Target, a SnoaL-like domain-containing protein from Actinomycetospora: MSSSEAVAVARRLYEGFAARDTAAIGAMLHPEVRVYQAGDLPWAGTYEGPAGVGEFLRALLGHVDPRVEIVDLFAAGDAVVQIGRSRGKALATGRPFDASEVHVLRIRDGLVARFEAFVDVAAFRRALS

Starting binder, a 118-residue nanobody (VHH): QVQLQESGGGLVQAGGSLRLSCAASGTIDSNSKMGWYRQAPGKEREFVATILSNGIAHYADSVKGRFTISRDNAKNTVYLQMNSLKPEDTAVYYCAVLQVYDLFKMYWGQGTQVTVSS

Co-folded model of the target and the binder:
């Protein structure tokens, strides 16, 4: 798979997330997908398989209503790197957040096989508290 | 609940063909993804092929060009046509259904043995 094809898959994933389109997201998941969220957050940790992606999304969207702004999206070796911002509100407090973020994705067989998220944890924690 | 029943496995000589079938019973999302996985002795279960309800398919590199996945949405049945079989294709083949509106719940069949003799 070419780098441009991998970036295109990643872009479609972000479009699916923005639309909250679970069918579109599911269509792009590798059966062996793994999600990792770094940081001390209620949705942190490792999630295995498509069911794990569902658990991740339930935890994330149960606490915050995020919108992703992509600043850069590019191939780096066999990874796709997203640099951007996560903006929204914490559901329990109504407080806004605007957190810098980096995502590292790996595409295998035309499907998302890895999604690793690294964020400004303090920005989220201020909104959650 | 989704129940999955595979059939069509067996013993075949290298170069031969087999067709696997898997019928799903119970409630299936209209946008469900169906697929086939396999597990050889001493190895982890691996992806073989998946197909969306609209017919779009993805294949593992090791089977591309030799295997074809198809589905009959009216019968909730998925098929795997396996051609040009190699001894390396020997495994238990599992049917799976991904329910996208049940937050990606996966359902698995019991498996059917495929053995390719050299």
């Amino acid at each position: 798979m070419s780098s441009s094809e991998a970036v295109a898959v990643a872009r479609r994933l972000y479009e699916g997330f923005a639309a909250r389109d679970t069918a579109a997201i599911g269509a792009m998941l590798h059966p062996e997908v793994r999600v990792y969220q770094a940081g001390d957050l209620p949705w942190a940790g490792t999630y295995e398989g498509p069911a794990g992606v569902g658990e991740f999304l339930r935890a994330l969207l149960g606490h915050v209503d995020p919108r992703v702004e992509i600043v850069d999206l590019f191939a780096a070796g066999d990874a796709v790197v997203q640099i951007g911002r996560s903006r929204g509100k914490a559901l329990a407090t109504g407080r806004p957040f605007d957190a810098s973020e980096v995502h590292v994705l790996r595409i295998r067989d035309g499907l998302v096989a890895r999604f690793e998220a690294f964020v400004d944890v303090a920005a989220f924690r201020r909104a959650l508290s | 609940q989704v129940q999955l029943q595979e059939s069509g496995g067996g013993l075949v000589q290298a170069g031969g063909s087999l067709r696997l079938s898997c019928a799903a019973s119970g409630t299936i999302d209209s946008n469900s993804k169906m697929g086939w996985y396999r597990q050889a002795p001493g190895k982890e279960r691996e992806f073989v092929a998946t197909i969306l309800s609209n017919g779009i398919a993805h294949y593992a590199d090791s089977v591309k060009g030799r295997f074809t996945i198809s589905r009959d949405n009216a019968k909730n049945t998925v098929y795997l046509q396996m051609n040009s079989l190699k001894p390396e294709d020997t495994a238990v083949y599992y049917c799976a259904v991904l329910q996208v509106y049940d937050l990606f719940k996966m359902y698995w069949g019991q498996g059917t043995q495929v053995t390719v003799s050299s």

The site was a largely uncharged helical surface of the target, spanning Thr22 to Ala27 and Pro50 to Arg58, bordered by Pro31, Glu32 and Asp109 in loops and Leu111 on a strand. Residues are numbered sequentially along each chain, not by an antibody scheme. All structures and binding effects described here were computed, not measured. Each step made one swap in the baseline, meaning the best design up to that point.

Step 1 changed the binder's Lys33 to Phe, and versus the baseline this variant was probably a far weaker binder. In CDR1, the lysine had hydrogen-bonded to the backbone of the target's Gly26 and Leu29. With phenylalanine, the complex could not be modelled reliably. A bulky ring with no polar group may have been a poor partner for exposed backbone.

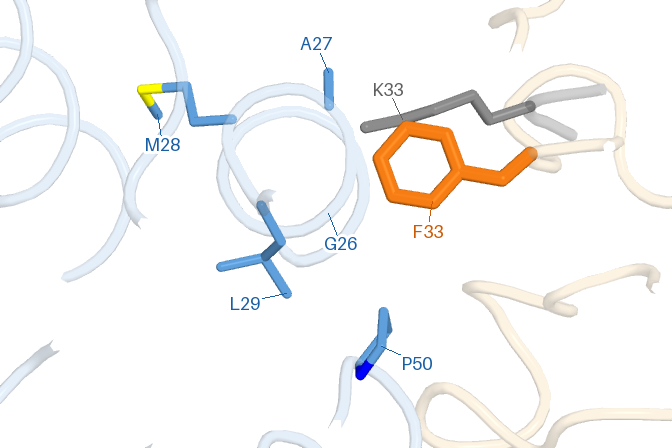
Lys33 to Phe near the target's Gly26 and Leu29, with the old side chain in gray, the new one in orange and target residues in blue. Here and below, any dashes link polar atoms that lie close in one sampled model; the text goes by what most predictions agree on, which may be fewer bonds.

Step 2 looked at Phe104 to Met in CDR3, and the predicted call was greatly reduced binding. The phenylalanine had lain across both helical stretches, touching the target's Thr22, Ile25, Gly26, Leu29, Pro50, Val53 and Gly54. Methionine gave no dependable pose. Although hydrophobic, its flexible chain probably could not replace a flat ring against the backbone that glycines leave exposed.

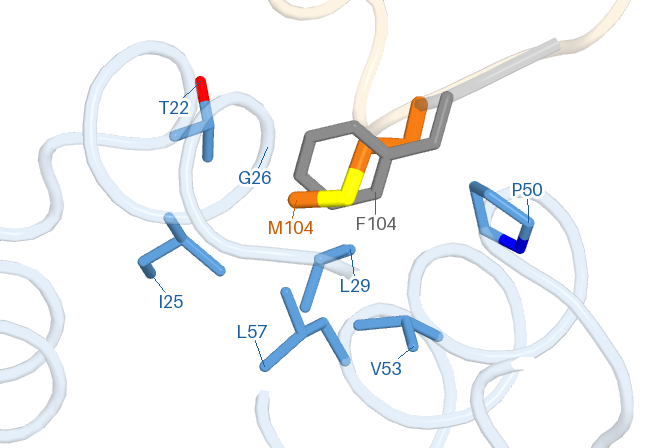
Phe104 to Met, with the target's Thr22, Ile25, Gly26, Leu29, Pro50 and Val53.

In step 3, the modelled effect of Asn31 to Ile was much poorer target engagement than the baseline's. This CDR1 asparagine had rested against the target's Ala23, and the variant's placement was uncertain. That modest contact did not explain so large a loss, though a branched, nonpolar residue might have disturbed the loop.

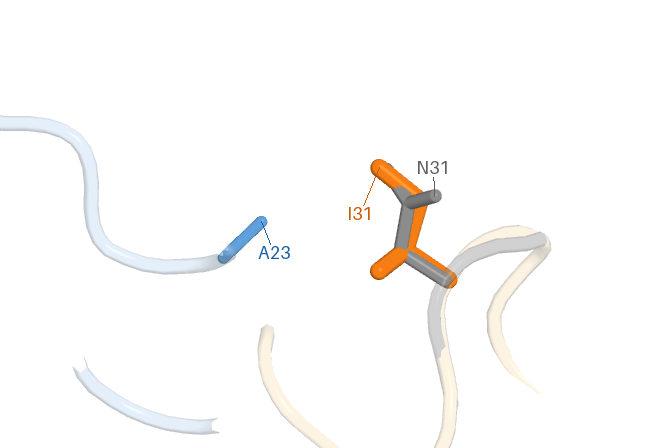
Asn31 to Ile beside the target's Ala23.

Step 4, Val100 to Ile, presumably made the binder inferior to the baseline. The CDR3 valine had also sat against the target's Ala23, while isoleucine yielded no trustworthy complex. There may have been too little room against the helix for an extra carbon.

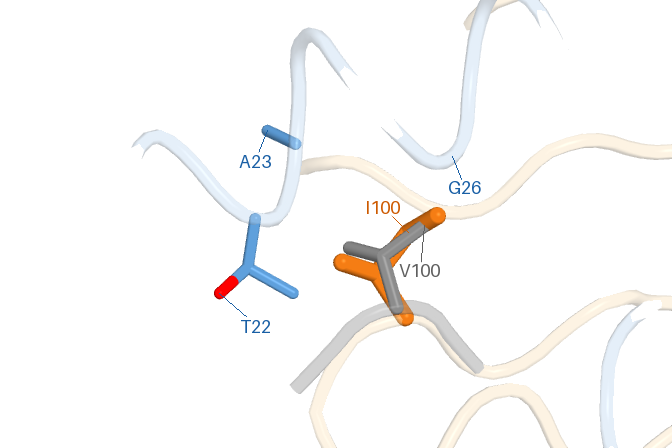
Val100 to Ile, with the target's Thr22, Ala23 and Gly26.

For step 5, Met106 to Val, the computed result was weaker binding. This CDR3 methionine had made no consistent contact with the target, yet the valine variant had no reliable pose. The contacts offered no explanation, and an effect on the shape of the loop was only a possibility.

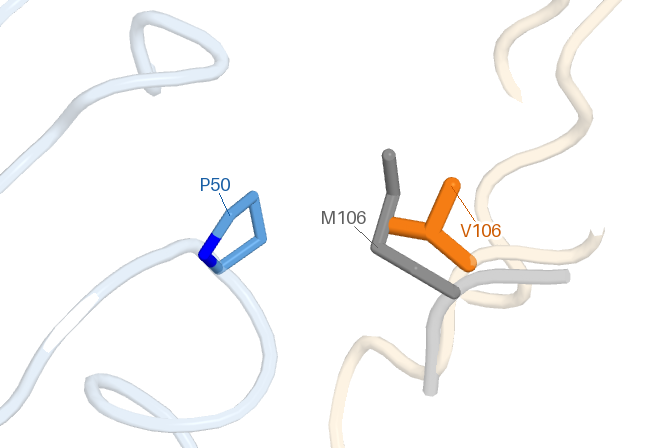
Met106 to Val near the target's Pro50.

Step 6 swapped Lys33 to Tyr, probably giving a far weaker binder than the baseline. The lysine's hydrogen bonds to the target's Gly26 and Leu29 gave way to an unsettled model. Tyrosine can donate a hydrogen bond but fared much like phenylalanine, suggesting that a six-membered ring fitted badly here with or without a hydroxyl.

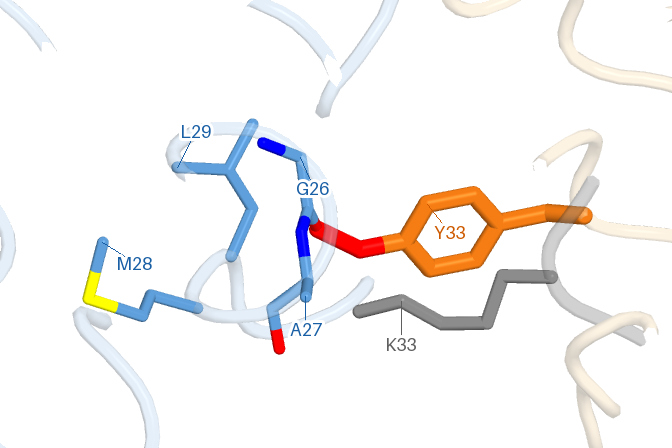
Lys33 to Tyr facing the target's Gly26 to Leu29.

Step 7 tested Tyr59 to Glu in CDR2, which was predicted to reduce binding. The tyrosine had only grazed the target's Asp109, and the glutamate variant could not be placed with confidence. The binder's Asp61 already lay near that aspartate, so further negative charge may have been unwelcome.

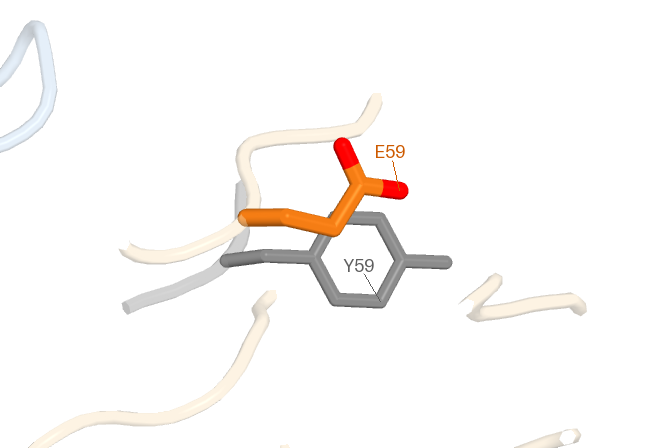
Tyr59 to Glu, with no target residue close enough to be drawn.

In step 8, Thr50 to His lowered predicted target engagement relative to the baseline. The CDR2 threonine had just brushed the target's Pro31, and histidine left the pose in doubt. Its larger ring may have crowded the proline, against which the binder's framework residues Tyr37 and Phe47 already lay.

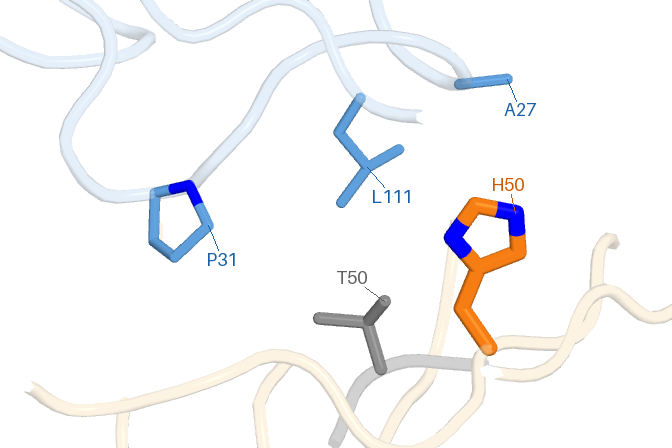
Thr50 to His, with the target's Ala27, Pro31 and Leu111.

Step 9, Leu98 to Ile, presumably left the binder far inferior to the baseline. The CDR3 leucine had nestled against the target's Pro50, but no convincing complex emerged with isoleucine. The two residues are equal in size and similarly hydrophobic, so moving the branch nearer the backbone probably spoiled the fit or the loop's shape.

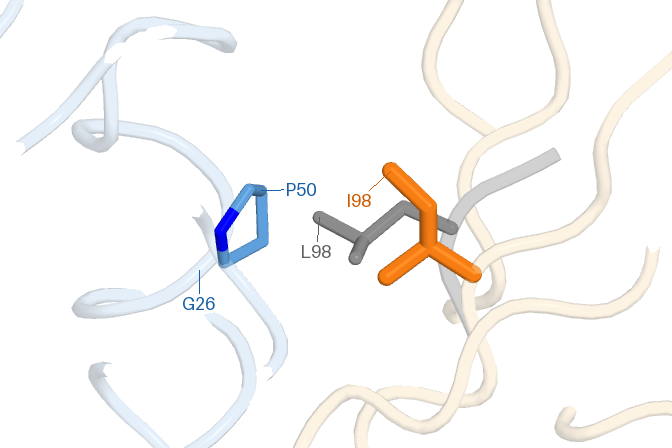
Leu98 to Ile near the target's Gly26 and Pro50.

For step 10, Phe104 to Ser, the calculation gave much weaker binding. The ring's broad contact with both target helices was replaced by an unreliable pose. Small, polar serine could hardly have covered the same surface, which supported the idea that this position needed an aromatic ring.

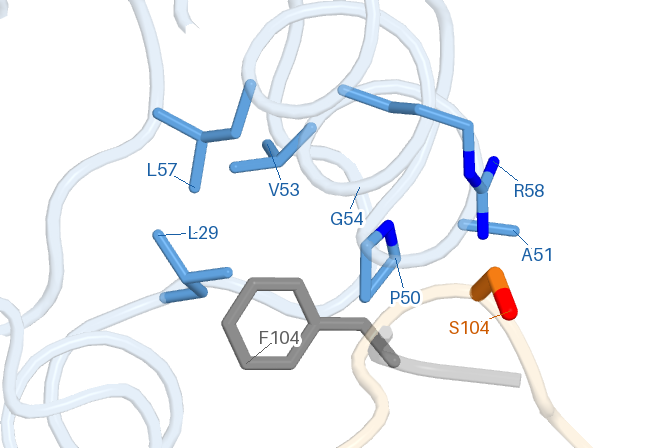
Phe104 to Ser, with the variant laid onto the earlier design's pose near the target's Leu29, Pro50, Val53 and Gly54.

Step 11 changed Met106 to Arg, and this variant was probably a far weaker binder than the baseline. Methionine had lacked a steady target contact, and arginine produced no credible pose, so the contacts again left the result unexplained. Taken with valine, it hinted that the loop preferred an unbranched, nonpolar side chain here.

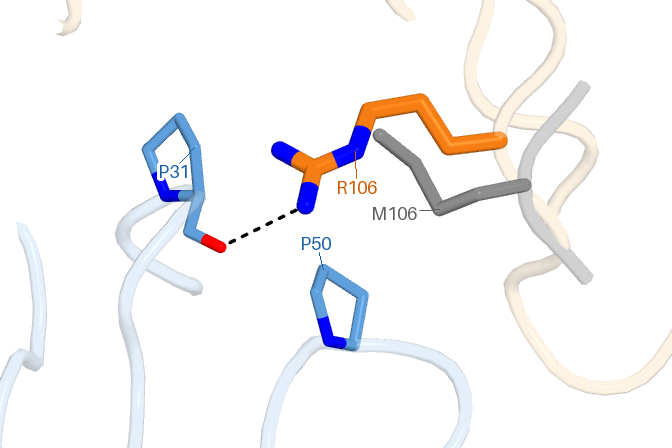
Met106 to Arg, with the target's Pro31 and Pro50.

Step 12 looked at Val100 to Ser, and the predicted call was reduced binding. Valine had touched the target's Ala23, whereas the serine variant's position was uncertain. With both a larger and a smaller, polar replacement faring worse, the spot seemed to suit a compact hydrophobic group. The starting design remained the baseline.

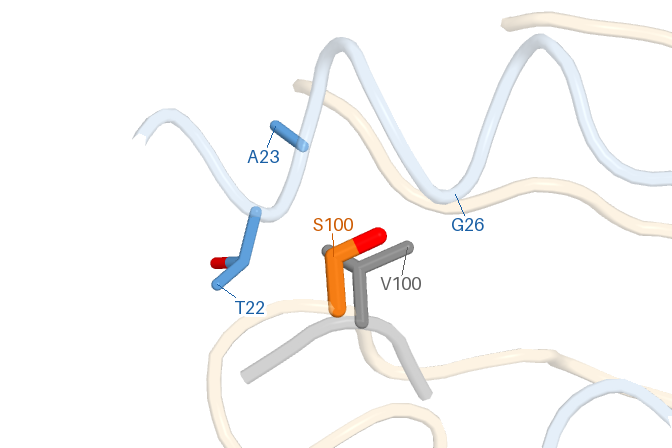
Val100 to Ser beside the target's Thr22, Ala23 and Gly26.

In step 13, Phe104 to Tyr improved modelled target engagement relative to the baseline. Tyrosine kept most of the old ring's packing, against the target's Thr22, Gly26, Leu29, Pro50, Val53 and Gly54. It added a hydrogen bond to the backbone of Thr22, and its own backbone bonded to that of Ala51. Elsewhere, the binder's His58 gained contact with the target's Gly110, and its Tyr101 with Thr22. The gain plausibly came from retaining the ring that methionine and serine lacked while adding a polar anchor. Tyr104 was carried into the new baseline.

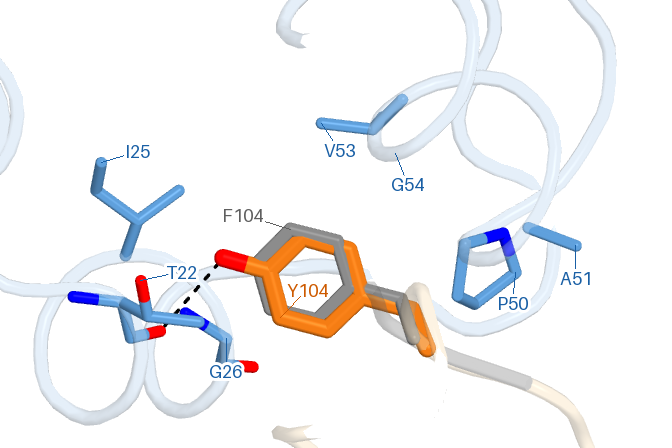
Phe104 to Tyr among the target's Thr22, Gly26, Pro50, Ala51, Val53 and Gly54.

Step 14, Tyr101 to Glu in CDR3, presumably made the binder superior to that baseline. Tyrosine had leaned on the target's Thr22, which glutamate only skimmed. The binder's Val100 gained a backbone hydrogen bond to Thr22, and its Thr50 settled against Pro31. Meanwhile, the binder's Tyr37, His58 and Tyr104 lost contact with the target's Pro31, Gly110 and Pro50, respectively. Glutamate's own contact did not explain the gain, but removing the ring may have let the loop reseat. Glu101 joined Tyr104 in the baseline.

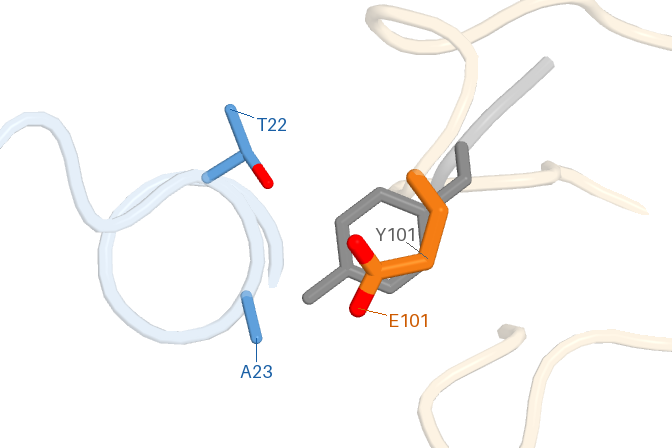
Tyr101 to Glu near the target's Thr22 and Ala23.

For step 15, Lys33 to His, the computed result was tighter binding. Histidine gave up the lysine's hydrogen bonds to the target's Gly26 and Leu29 and lay against Gly26 instead. The binder's Leu98 gained contact with Ala51, and its Asp102 formed a backbone hydrogen bond with Arg58. Val100 traded its hydrogen bond to Thr22 for packing, while Tyr104 drew away from the target's Ile25 and Leu29. The lysine's bonds thus appeared dispensable, and a smaller, polar ring may have fitted where phenylalanine and tyrosine had not. Those two were tried before the CDR3 swaps, however, so the background could also have mattered. His33 was kept.

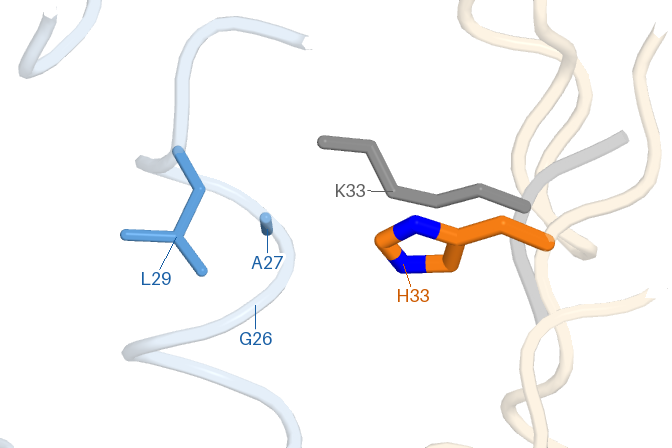
Lys33 to His, with the target's Gly26, Ala27 and Leu29.

The best design overall carried His33, Glu101 and Tyr104. It had a confidently modelled interface and was predicted to bind far better than the starting design.

Its sequence: QVQLQESGGGLVQAGGSLRLSCAASGTIDSNSHMGWYRQAPGKEREFVATILSNGIAHYADSVKGRFTISRDNAKNTVYLQMNSLKPEDTAVYYCAVLQVEDLYKMYWGQGTQVTVSS

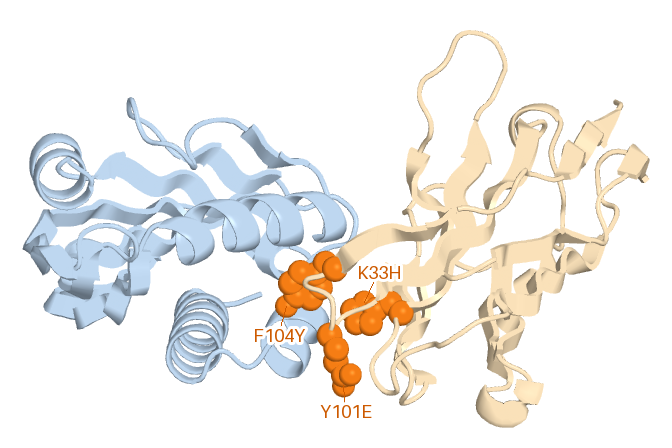
The whole final complex, with the target in pale blue, the binder in pale orange and the side chains that differ from the start as orange spheres.

The predictions favored a binder centered on an aromatic ring at position 104, best as tyrosine, which covered the target's Thr22, Gly26, Val53 and Gly54 and hydrogen-bonded to the backbone of Thr22 and Gly26. Around it they favored closely fitted hydrophobic residues: Leu98 on the target's Pro50 and Ala51, Val100 on Thr22 and Ala23, and Met106, which ended up on Ala51. In CDR1 they preferred Asn31 against Ala23 and, with the CDR3 swaps present, a compact polar histidine at 33 against Gly26. Position 101 did better with glutamate than tyrosine despite making little contact.

The rest of the modelled interface came from positions that were never varied. The binder's Asp102 and Leu103 made backbone hydrogen bonds with the target's Arg58, and Leu103 also lay against Leu57 and Arg58. The binder's Phe47, Leu52 and His58 covered the target's Ala27, Pro31, Glu32 and Leu111, and its Lys64 formed a salt bridge with Asp109.

The predictions argued against removing the ring at 104, placing phenylalanine or tyrosine at 33, or using isoleucine at 31, 98 or 100. They also disfavored serine at 100, valine or arginine at 106, histidine at 50 and glutamate at 59. On this surface, shape appeared to count for more than hydrophobicity alone.